# Swapping residues in a minibinder against a hydrolase

Target hydrolase: MTQLSNKGLISREGTVLVIIDVQEKLFPLIFEKEKVLNNILKMIQFAKIINMPIILTEQYPKGLGRTIPEIKEIIPEIKPVEKIEFSCFGSEKFRLLLRDLGAKTLIITGIETHICVAQTSLDGLSNGYRVCVISDATSSRNLEDKNVALERMRQSGIIVASTEMIIYELLRVAGTQEFKESLKLIK

Starting binder: MSPDPDRPLTRDEALAIGRAILRDRGVSDELAARILNTAYVNYLQARESERNRSALERHIDAVLRRSR

Backbone model:
């Protein structure tokens, strides 16, 4: 149990990027979808720079379509974890993947903030993970649901951060090659 | 500790073997880390009994082909 270690900066060790359900039939309806997509793409490219593992999920893809092309095109080799449960933790495959990766901290992005994102984040805490949701890389069909969900997650002990905030936090120092590569994403 | 090609690998074995496979293919350490990061996640999505050296190598080769 690591519930008491929600303080301080997030470290790279055991940290996994999770991209939840950014699918063809869901994404067009999302509030601020272009901003959210742009930030998810930044997080993916940053994950590649620092060799952070990426888990991609799809909710009921037969009915909701596949991950949108803009994401698939930059990670065509990643095999999504398919689920019908709203929480990713309802998927045995997802739970075992996190265990086998040695995951300790989850960085959560994707849609919808108040459904799959919220339920996964809350379950992550219950299962002993440190959880960080990236507020500008998640959204819902409407702003009210997004805001209510973020507040509930924050009150529960989930870390709420922005894309730029978490990138700098994981970099720690300026002037490295990783910093220079990452700076291109931020501008 | 050279594993049987058909027995499941531990996490540490898989990562060490994966790095060795990529080194043998002449891949730089920087590129190898990026390839293994993706290949390992895909490899882990198979059934545990099927997580052997041959499967790891297939996933590495698939990612390597797409990176060319």
């Amino acid at each position: 149990m690591t519930q008491l270690s929600n303080k301080g900066l997030i470290s790279r060790e055991g940290t996994v990027l999770v991209i939840i359900d950014v699918q063809e039939k869901l994404f067009p309806l999302i509030f601020e979808k272009e901003k959210v997509l742009n930030n998810i793409l930044k997080m993916i490219q940053f994950a590649k720079i620092i060799n952070m593992p990426i888990i991609l999920t799809e909710q009921y893809p037969k009915g909701l379509g596949r991950t949108i092309p803009e994401i698939k095109e930059i990670i065509p080799e990643i095999k999504p974890v398919e689920k019908i449960e709203f929480s990713c933790f309802g998927s045995e495959k997802f739970r075992l993947l996190l265990r086998d990766l040695g995951a300790k901290t989850l960085i959560i992005t994707g849609i919808e903030t108040h459904i799959c994102v919220a339920q996964t984040s809350l379950d992550g805490l219950s299962n002993g993970y440190r959880v960080c949701v990236i507020s500008d890389a998640t959204s819902s069909r409407n702003l009210e649901d997004k805001n209510v969900a973020l507040e509930r997650m924050r009150q529960s002990g989930i870390i709420v951060a922005s894309t730029e905030m978490i990138i700098y936090e994981l970099l720690r120092v300026a002037g490295t090659q990783e910093f220079k590569e990452s700076l291109k994403l931020i501008k | 500790m050279s594993p049987d090609p058909d027995r499941p690998l531990t996490r540490d074995e898989a990562l060490a073997i994966g790095r060795a496979i990529l080194r043998d293919r002449g891949v730089s350490d920087e590129l190898a880390a990026r390839i293994l990061n993706t290949a390992y996640v895909n490899y882990l999505q198979a059934r545990e009994s099927e997580r052997n050296r041959s499967a790891l190598e297939r996933h590495i080769d698939a990612v390597l082909r797409r990176s060319r």

All structures and binding outcomes here are computed predictions, not measurements.

## A to T at position 33, N to W at 37, V to E at 41, R to N at 51

Problem: The starting binder, the initial parent sequence, has no reliably modelled contacts. Is binding lost with these swaps?

Solution: Yes, predicted binding declines, so the parent sequence stays. The variant cannot be placed reliably either, leaving the decline unexplained.

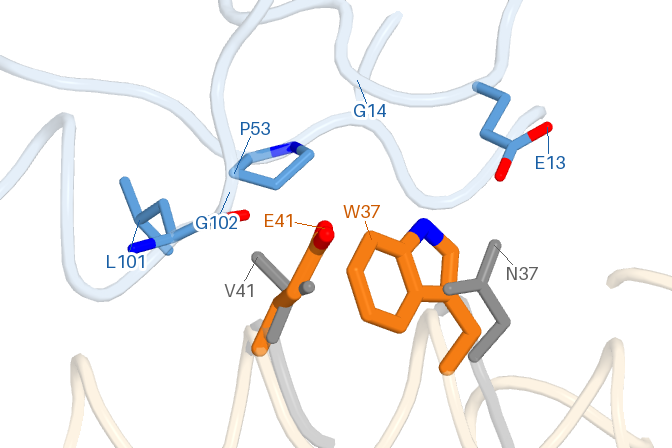
Binder swaps N to W at 37 and V to E at 41 are overlaid near target P53 and L101, with old side chains gray, new ones orange and target residues blue. Dashes in these pictures mark polar contacts in a single prediction; the discussion ignores those that don't recur across predictions.

## N to L at position 37, R to T at 51

Problem: Binder N37, in helix 2, and R51, in a loop, have no established partners. Would these swaps disrupt binding?

Solution: Yes, modelled binding weakens, and both are dropped. No dependable structure shows why.

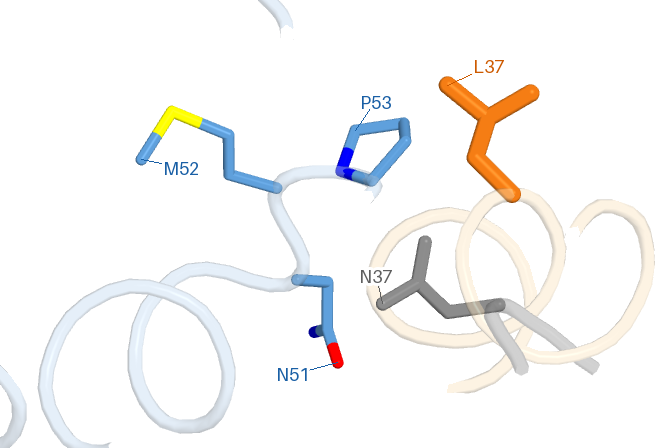
Binder swap N to L at 37 appears near target N51, M52 and P53.

## R to K at position 34, N to T at 37

Problem: Both binder residues sit in helix 2, their contacts uncertain. Should this be considered a gain-of-binding variant?

Solution: Yes, the predicted gain is large, and it becomes the parent sequence. Binder K34 hydrogen-bonds to target N51 and the backbone of K48 and I49, while binder T37 rests against target P53. Lysine's amine plausibly suits backbone carbonyls, and threonine's methyl the proline ring, but neither swap is tested alone.

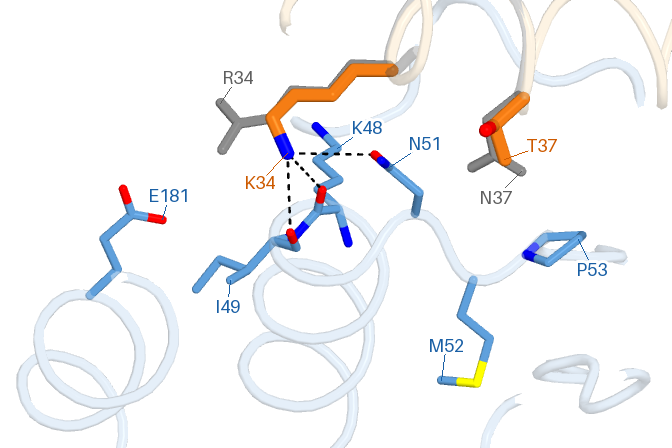
Binder swaps R to K at 34 and N to T at 37 appear near target K48, I49, N51 and P53.

## R to H at position 11, Y to R at 40, N to D at 42, R to S at 66

Problem: Binder R11 grazes target D100 and L101, Y40 touches target L101, N42 hydrogen-bonds to the target backbone at E77 and K79, and R66 meets target P76 and E77. Could you help me check whether this variant binds better than the parent sequence?

Solution: It is predicted to be a far poorer binder and is discarded. Its placement becomes uncertain. Aspartate near the acidic target E77 is one possible cause.

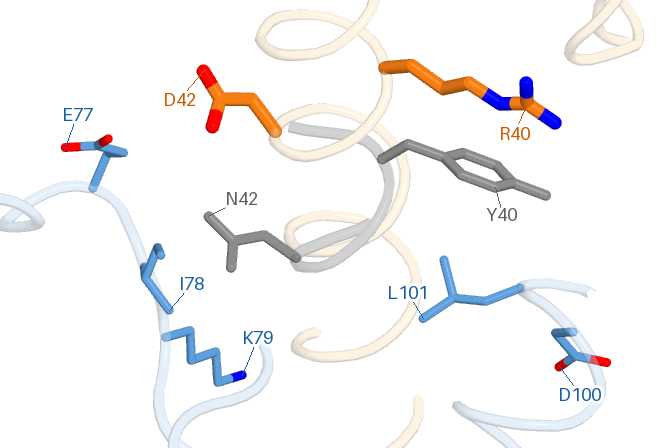
Binder swaps Y to R at 40 and N to D at 42 are overlaid near target E77, K79 and L101.

## R to K at position 11, A to L at 46, V to A at 63, R to Y at 66

Problem: Binder R11, in helix 1, brushes target D100 and L101, and loop residue A46 lacks a steady partner. In helix 3, V63 touches target E77, and R66 target P76 and E77. If we make these swaps, do we lose affinity?

Solution: No, predicted affinity rises, and all four carry forward. Binder Y66 keeps arginine's partners, K11 and A63 make only glancing contact, and L46 makes nothing lasting. Binder E48 gains a salt bridge with target R99, though close to the like-charged D100. An aromatic ring against proline may contribute.

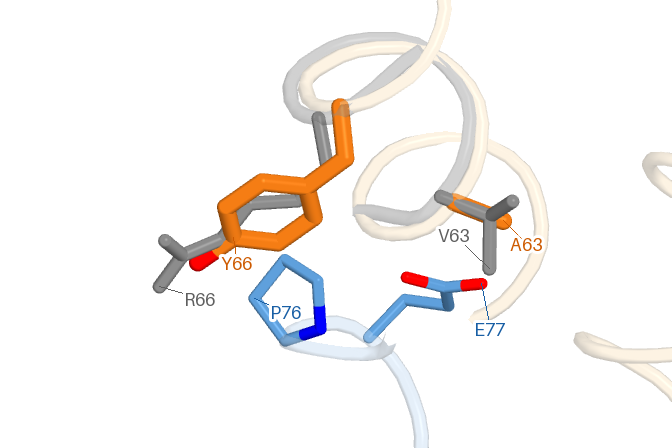
Binder swaps R to Y at 66 and V to A at 63 appear near target P76 and E77.

## I to V at position 17, L to A at 31, T to N at 38

Problem: Binder I17 and L31 have no stable target contact, while T38 lies against target E77 and I78. Do these swaps push affinity up or down?

Solution: Neither direction, the prediction suggests, so the parent sequence stays. Binder N38 adds a hydrogen bond to target E77. Either it is worth little, or trimming the other side chains offsets it.

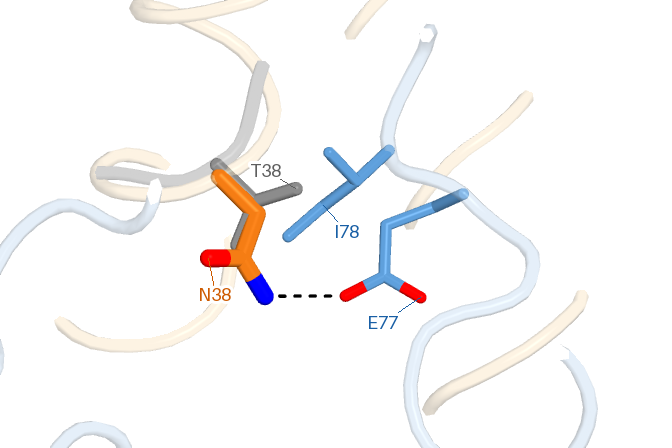
Binder swap T to N at 38 appears near target E77 and I78.

## K to R at position 34, L to F at 36, T to N at 37, N to Q at 42

Problem: Binder K34 bonds to target K48, I49 and N51, T37 touches target P53, and N42 bonds to the target's E77 and K79 backbone. Binder L36 has no regular partner. Is binding lost with these swaps?

Solution: Yes, predicted binding declines sharply, and none is kept. Binder R34 retains its hydrogen bond only to target K48, and Q42 only to target K79. Binder N37 bonds to the target's N51 backbone, F36 stays unengaged, and E48 loses its salt bridge. The longer residues at 34 and 42 may fit the backbone less well.

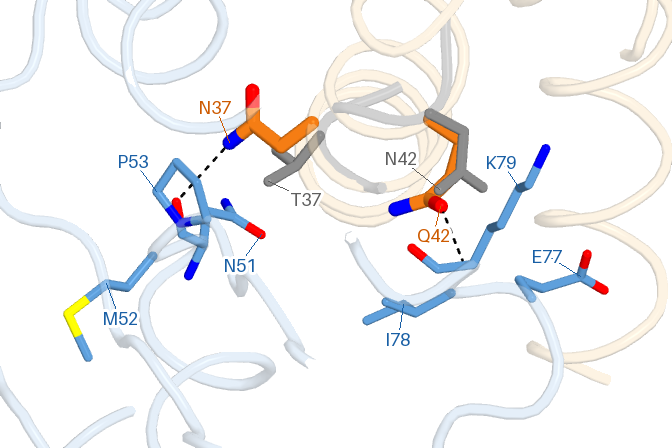
Binder swaps N to Q at 42 and T to N at 37 appear near target N51, P53, E77 and K79.

## L to V at position 44, Q to M at 45

Problem: In helix 2, binder L44 touches target L97, D100 and L101. Binder Q45 bonds to the target's K79 backbone and lies along K79, K93 and L97. Would these swaps disrupt binding?

Solution: Yes, modelled binding is badly disrupted, and the parent sequence stands. Binder V44 keeps the same partners, while M45 touches target K79, V81 and L97 without the hydrogen bond. That loss may matter, as may reduced packing by binder V41 and N42.

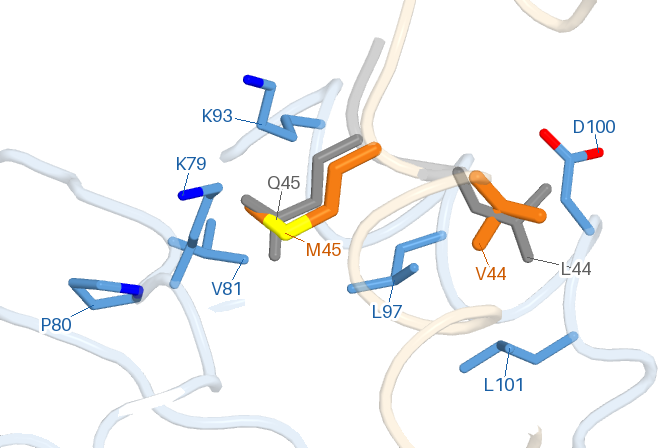
Binder swaps Q to M at 45 and L to V at 44 appear near target K79, L97 and L101.

## T to N at position 38, Y to V at 40, H to Y at 59

Problem: Binder T38 touches target E77 and I78, Y40 meets target L101, and H59, in helix 3, has no steady partner. Should this be considered a gain-of-binding variant?

Solution: Yes, it gains predicted binding and becomes the parent sequence. Binder N38 and Y59 hydrogen-bond to target E77 and K79, respectively. Binder V40 loses steady contact and L44 leaves target L97, but binder K11 now bonds to the target's L101 backbone. Since N38 brings no net gain in its earlier combination, the accompanying swaps probably matter.

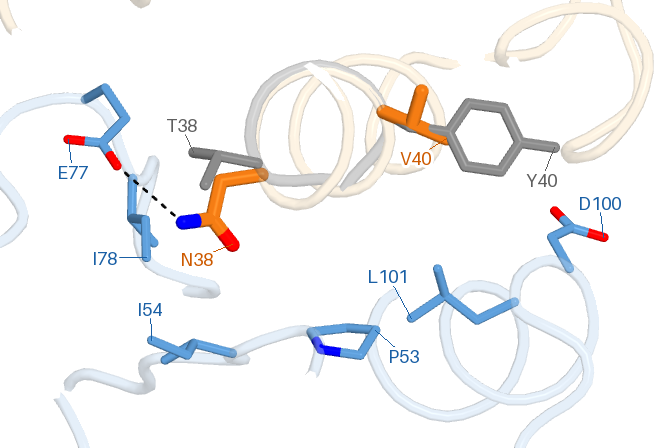
Binder swaps T to N at 38 and Y to V at 40 appear near target E77, I78 and L101.

## L to N at position 44, Y to L at 66

Problem: Binder L44 rests on target D100 and L101, and Y66 on target P76 and E77. Could you check whether this version outbinds the parent sequence?

Solution: It is computed to be far poorer and is set aside. No trustworthy complex emerges, but losing both a nonpolar side chain and an aromatic ring could weaken packing.

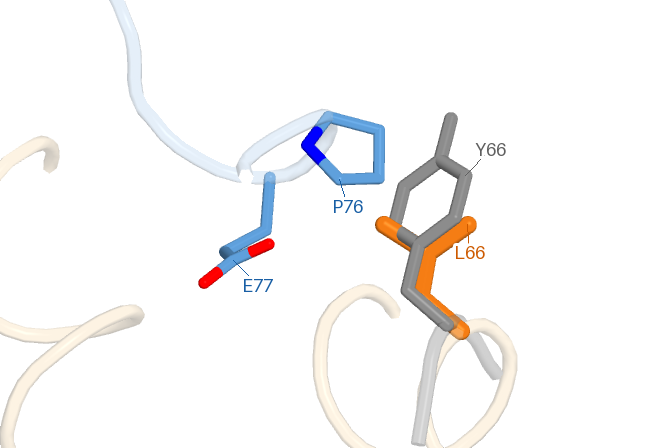
Binder swap Y to L at 66 is overlaid near target P76 and E77.

## N to S at position 38, N to Y at 42, Y to H at 59, Y to Q at 66

Problem: These binder residues all engage the target loop from P76 to K79, the first three through hydrogen bonds. If we swap them, do we lose affinity?

Solution: Yes, predicted affinity falls steeply, and the swaps are dropped. Placement is unreliable, though tyrosine may be too bulky to reproduce binder N42's backbone bonds.

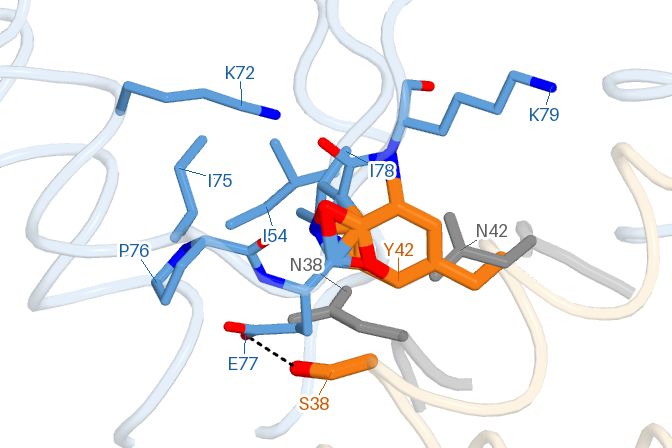
Binder swaps N to Y at 42 and N to S at 38 appear near target E77, I78 and K79.

## N to S at position 38, Q to N at 45

Problem: Binder N38 bonds to target E77, and Q45 to the target's K79 backbone. In your opinion, does shortening both push affinity up or down?

Solution: Far down in the prediction, so the parent sequence stays. Binder S38 merely touches target E77. Binder N45 keeps the backbone bond but stops packing against target K79 and K93, and binder Y59 loses its hydrogen bond. Reach seems to matter alongside polarity.

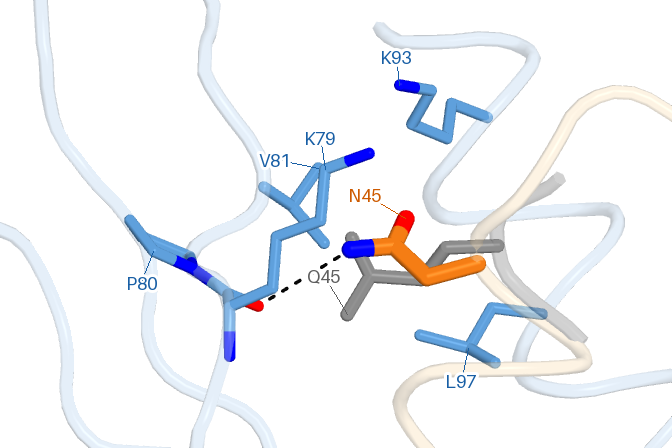
Binder swap Q to N at 45 appears near target K79, K93 and L97.

## Q to A at position 45, A to I at 63

Problem: Binder Q45 spans target K79, K93 and L97, while binder A63 now sits against target E77. Is binding lost with these swaps?

Solution: Yes, expected binding drops greatly, and neither is kept. Binder I63 still touches target E77, but A45 reaches only target L97. Losing glutamine's hydrogen bond and packing is the likelier cause, though it is not isolated.

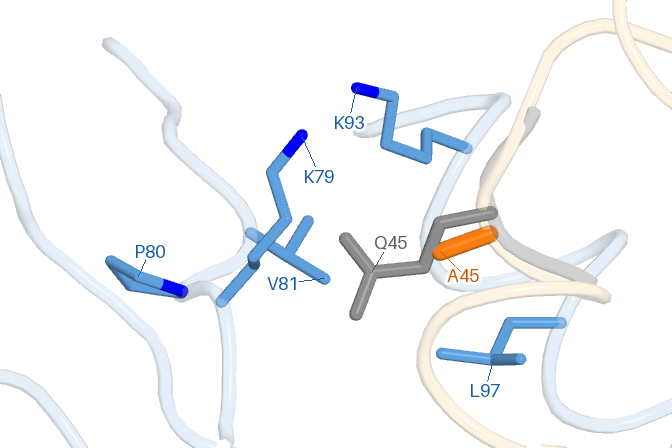
Binder swap Q to A at 45 appears near target K79, K93 and L97.

## K to E at position 11, K to Y at 34, E to K at 48, Y to L at 66

Problem: Binder K11 bonds to target L101, and K34 to target K48, I49 and N51. Binder E48 now only skims target R99, and Y66 covers target P76 and E77. Would these swaps disrupt binding?

Solution: Yes, predicted binding suffers severely, and the parent sequence remains. The variant has no convincing placement, perhaps partly because both lysine amines are gone.

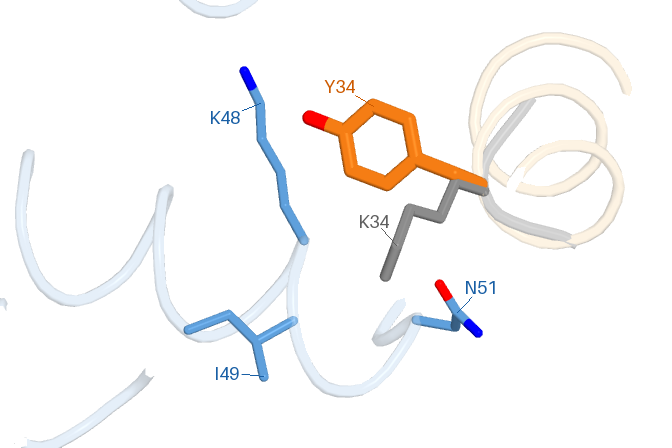
Binder swap K to Y at 34 is overlaid near target K48, I49 and N51.

## A to L at position 33, Q to H at 45, R to K at 51

Problem: Binder A33 grazes target N51, Q45 bonds to the target's K79 backbone, and R51 forms a salt bridge with target D100. Should this be considered a gain-of-binding variant?

Solution: No, it loses much of its predicted binding and is discarded. Its contacts cannot be assigned, but histidine's rigid ring may substitute poorly for flexible glutamine.

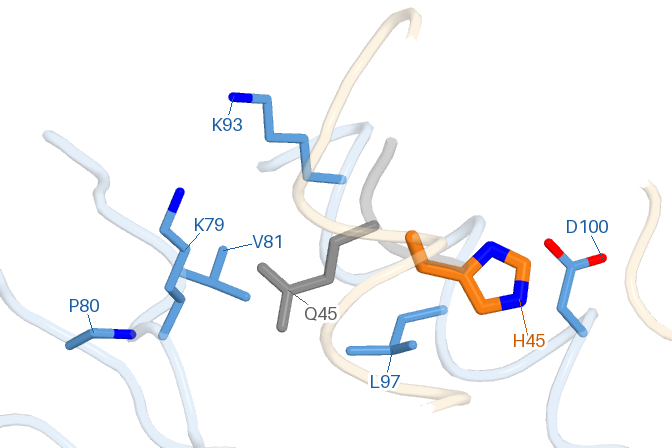
Binder swap Q to H at 45 appears near target K79, K93 and L97.

## What this target wants

The best design, predicted to bind far better than the start, is: MSPDPDRPLTKDEALAIGRAILRDRGVSDELAAKILTNAVVNYLQLRESERNRSALERYIDAALRYSR

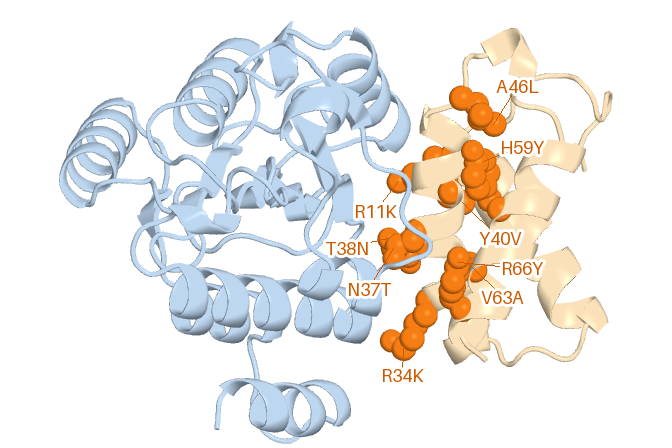
The final complex shows the target in pale blue and the binder in pale orange, with side chains that differ from the start as orange spheres.

The predictions favor a binder whose helix 2 hydrogen-bonds to exposed target backbone: lysine at 34 for target K48 and I49, asparagine at 42 for target E77 and K79, and glutamine at 45, long enough both to bond to target K79 and to pack beside it. Nonpolar surfaces complete this face, with binder T37 on target P53, and binder V41 and L44 on the target helix bearing L97 and L101.

Around them, the favored design offers hydrogen-bond donors K11, N38 and Y59, a positive R51 for target D100, and an aromatic Y66 against target P76 and E77, with A63 also touching E77.

The predictions disfavor variants that replace binder K34, N42 or Q45, even with similar residues, or give up L44 or Y66. Because the swaps always come in groups, each position's individual importance remains an inference.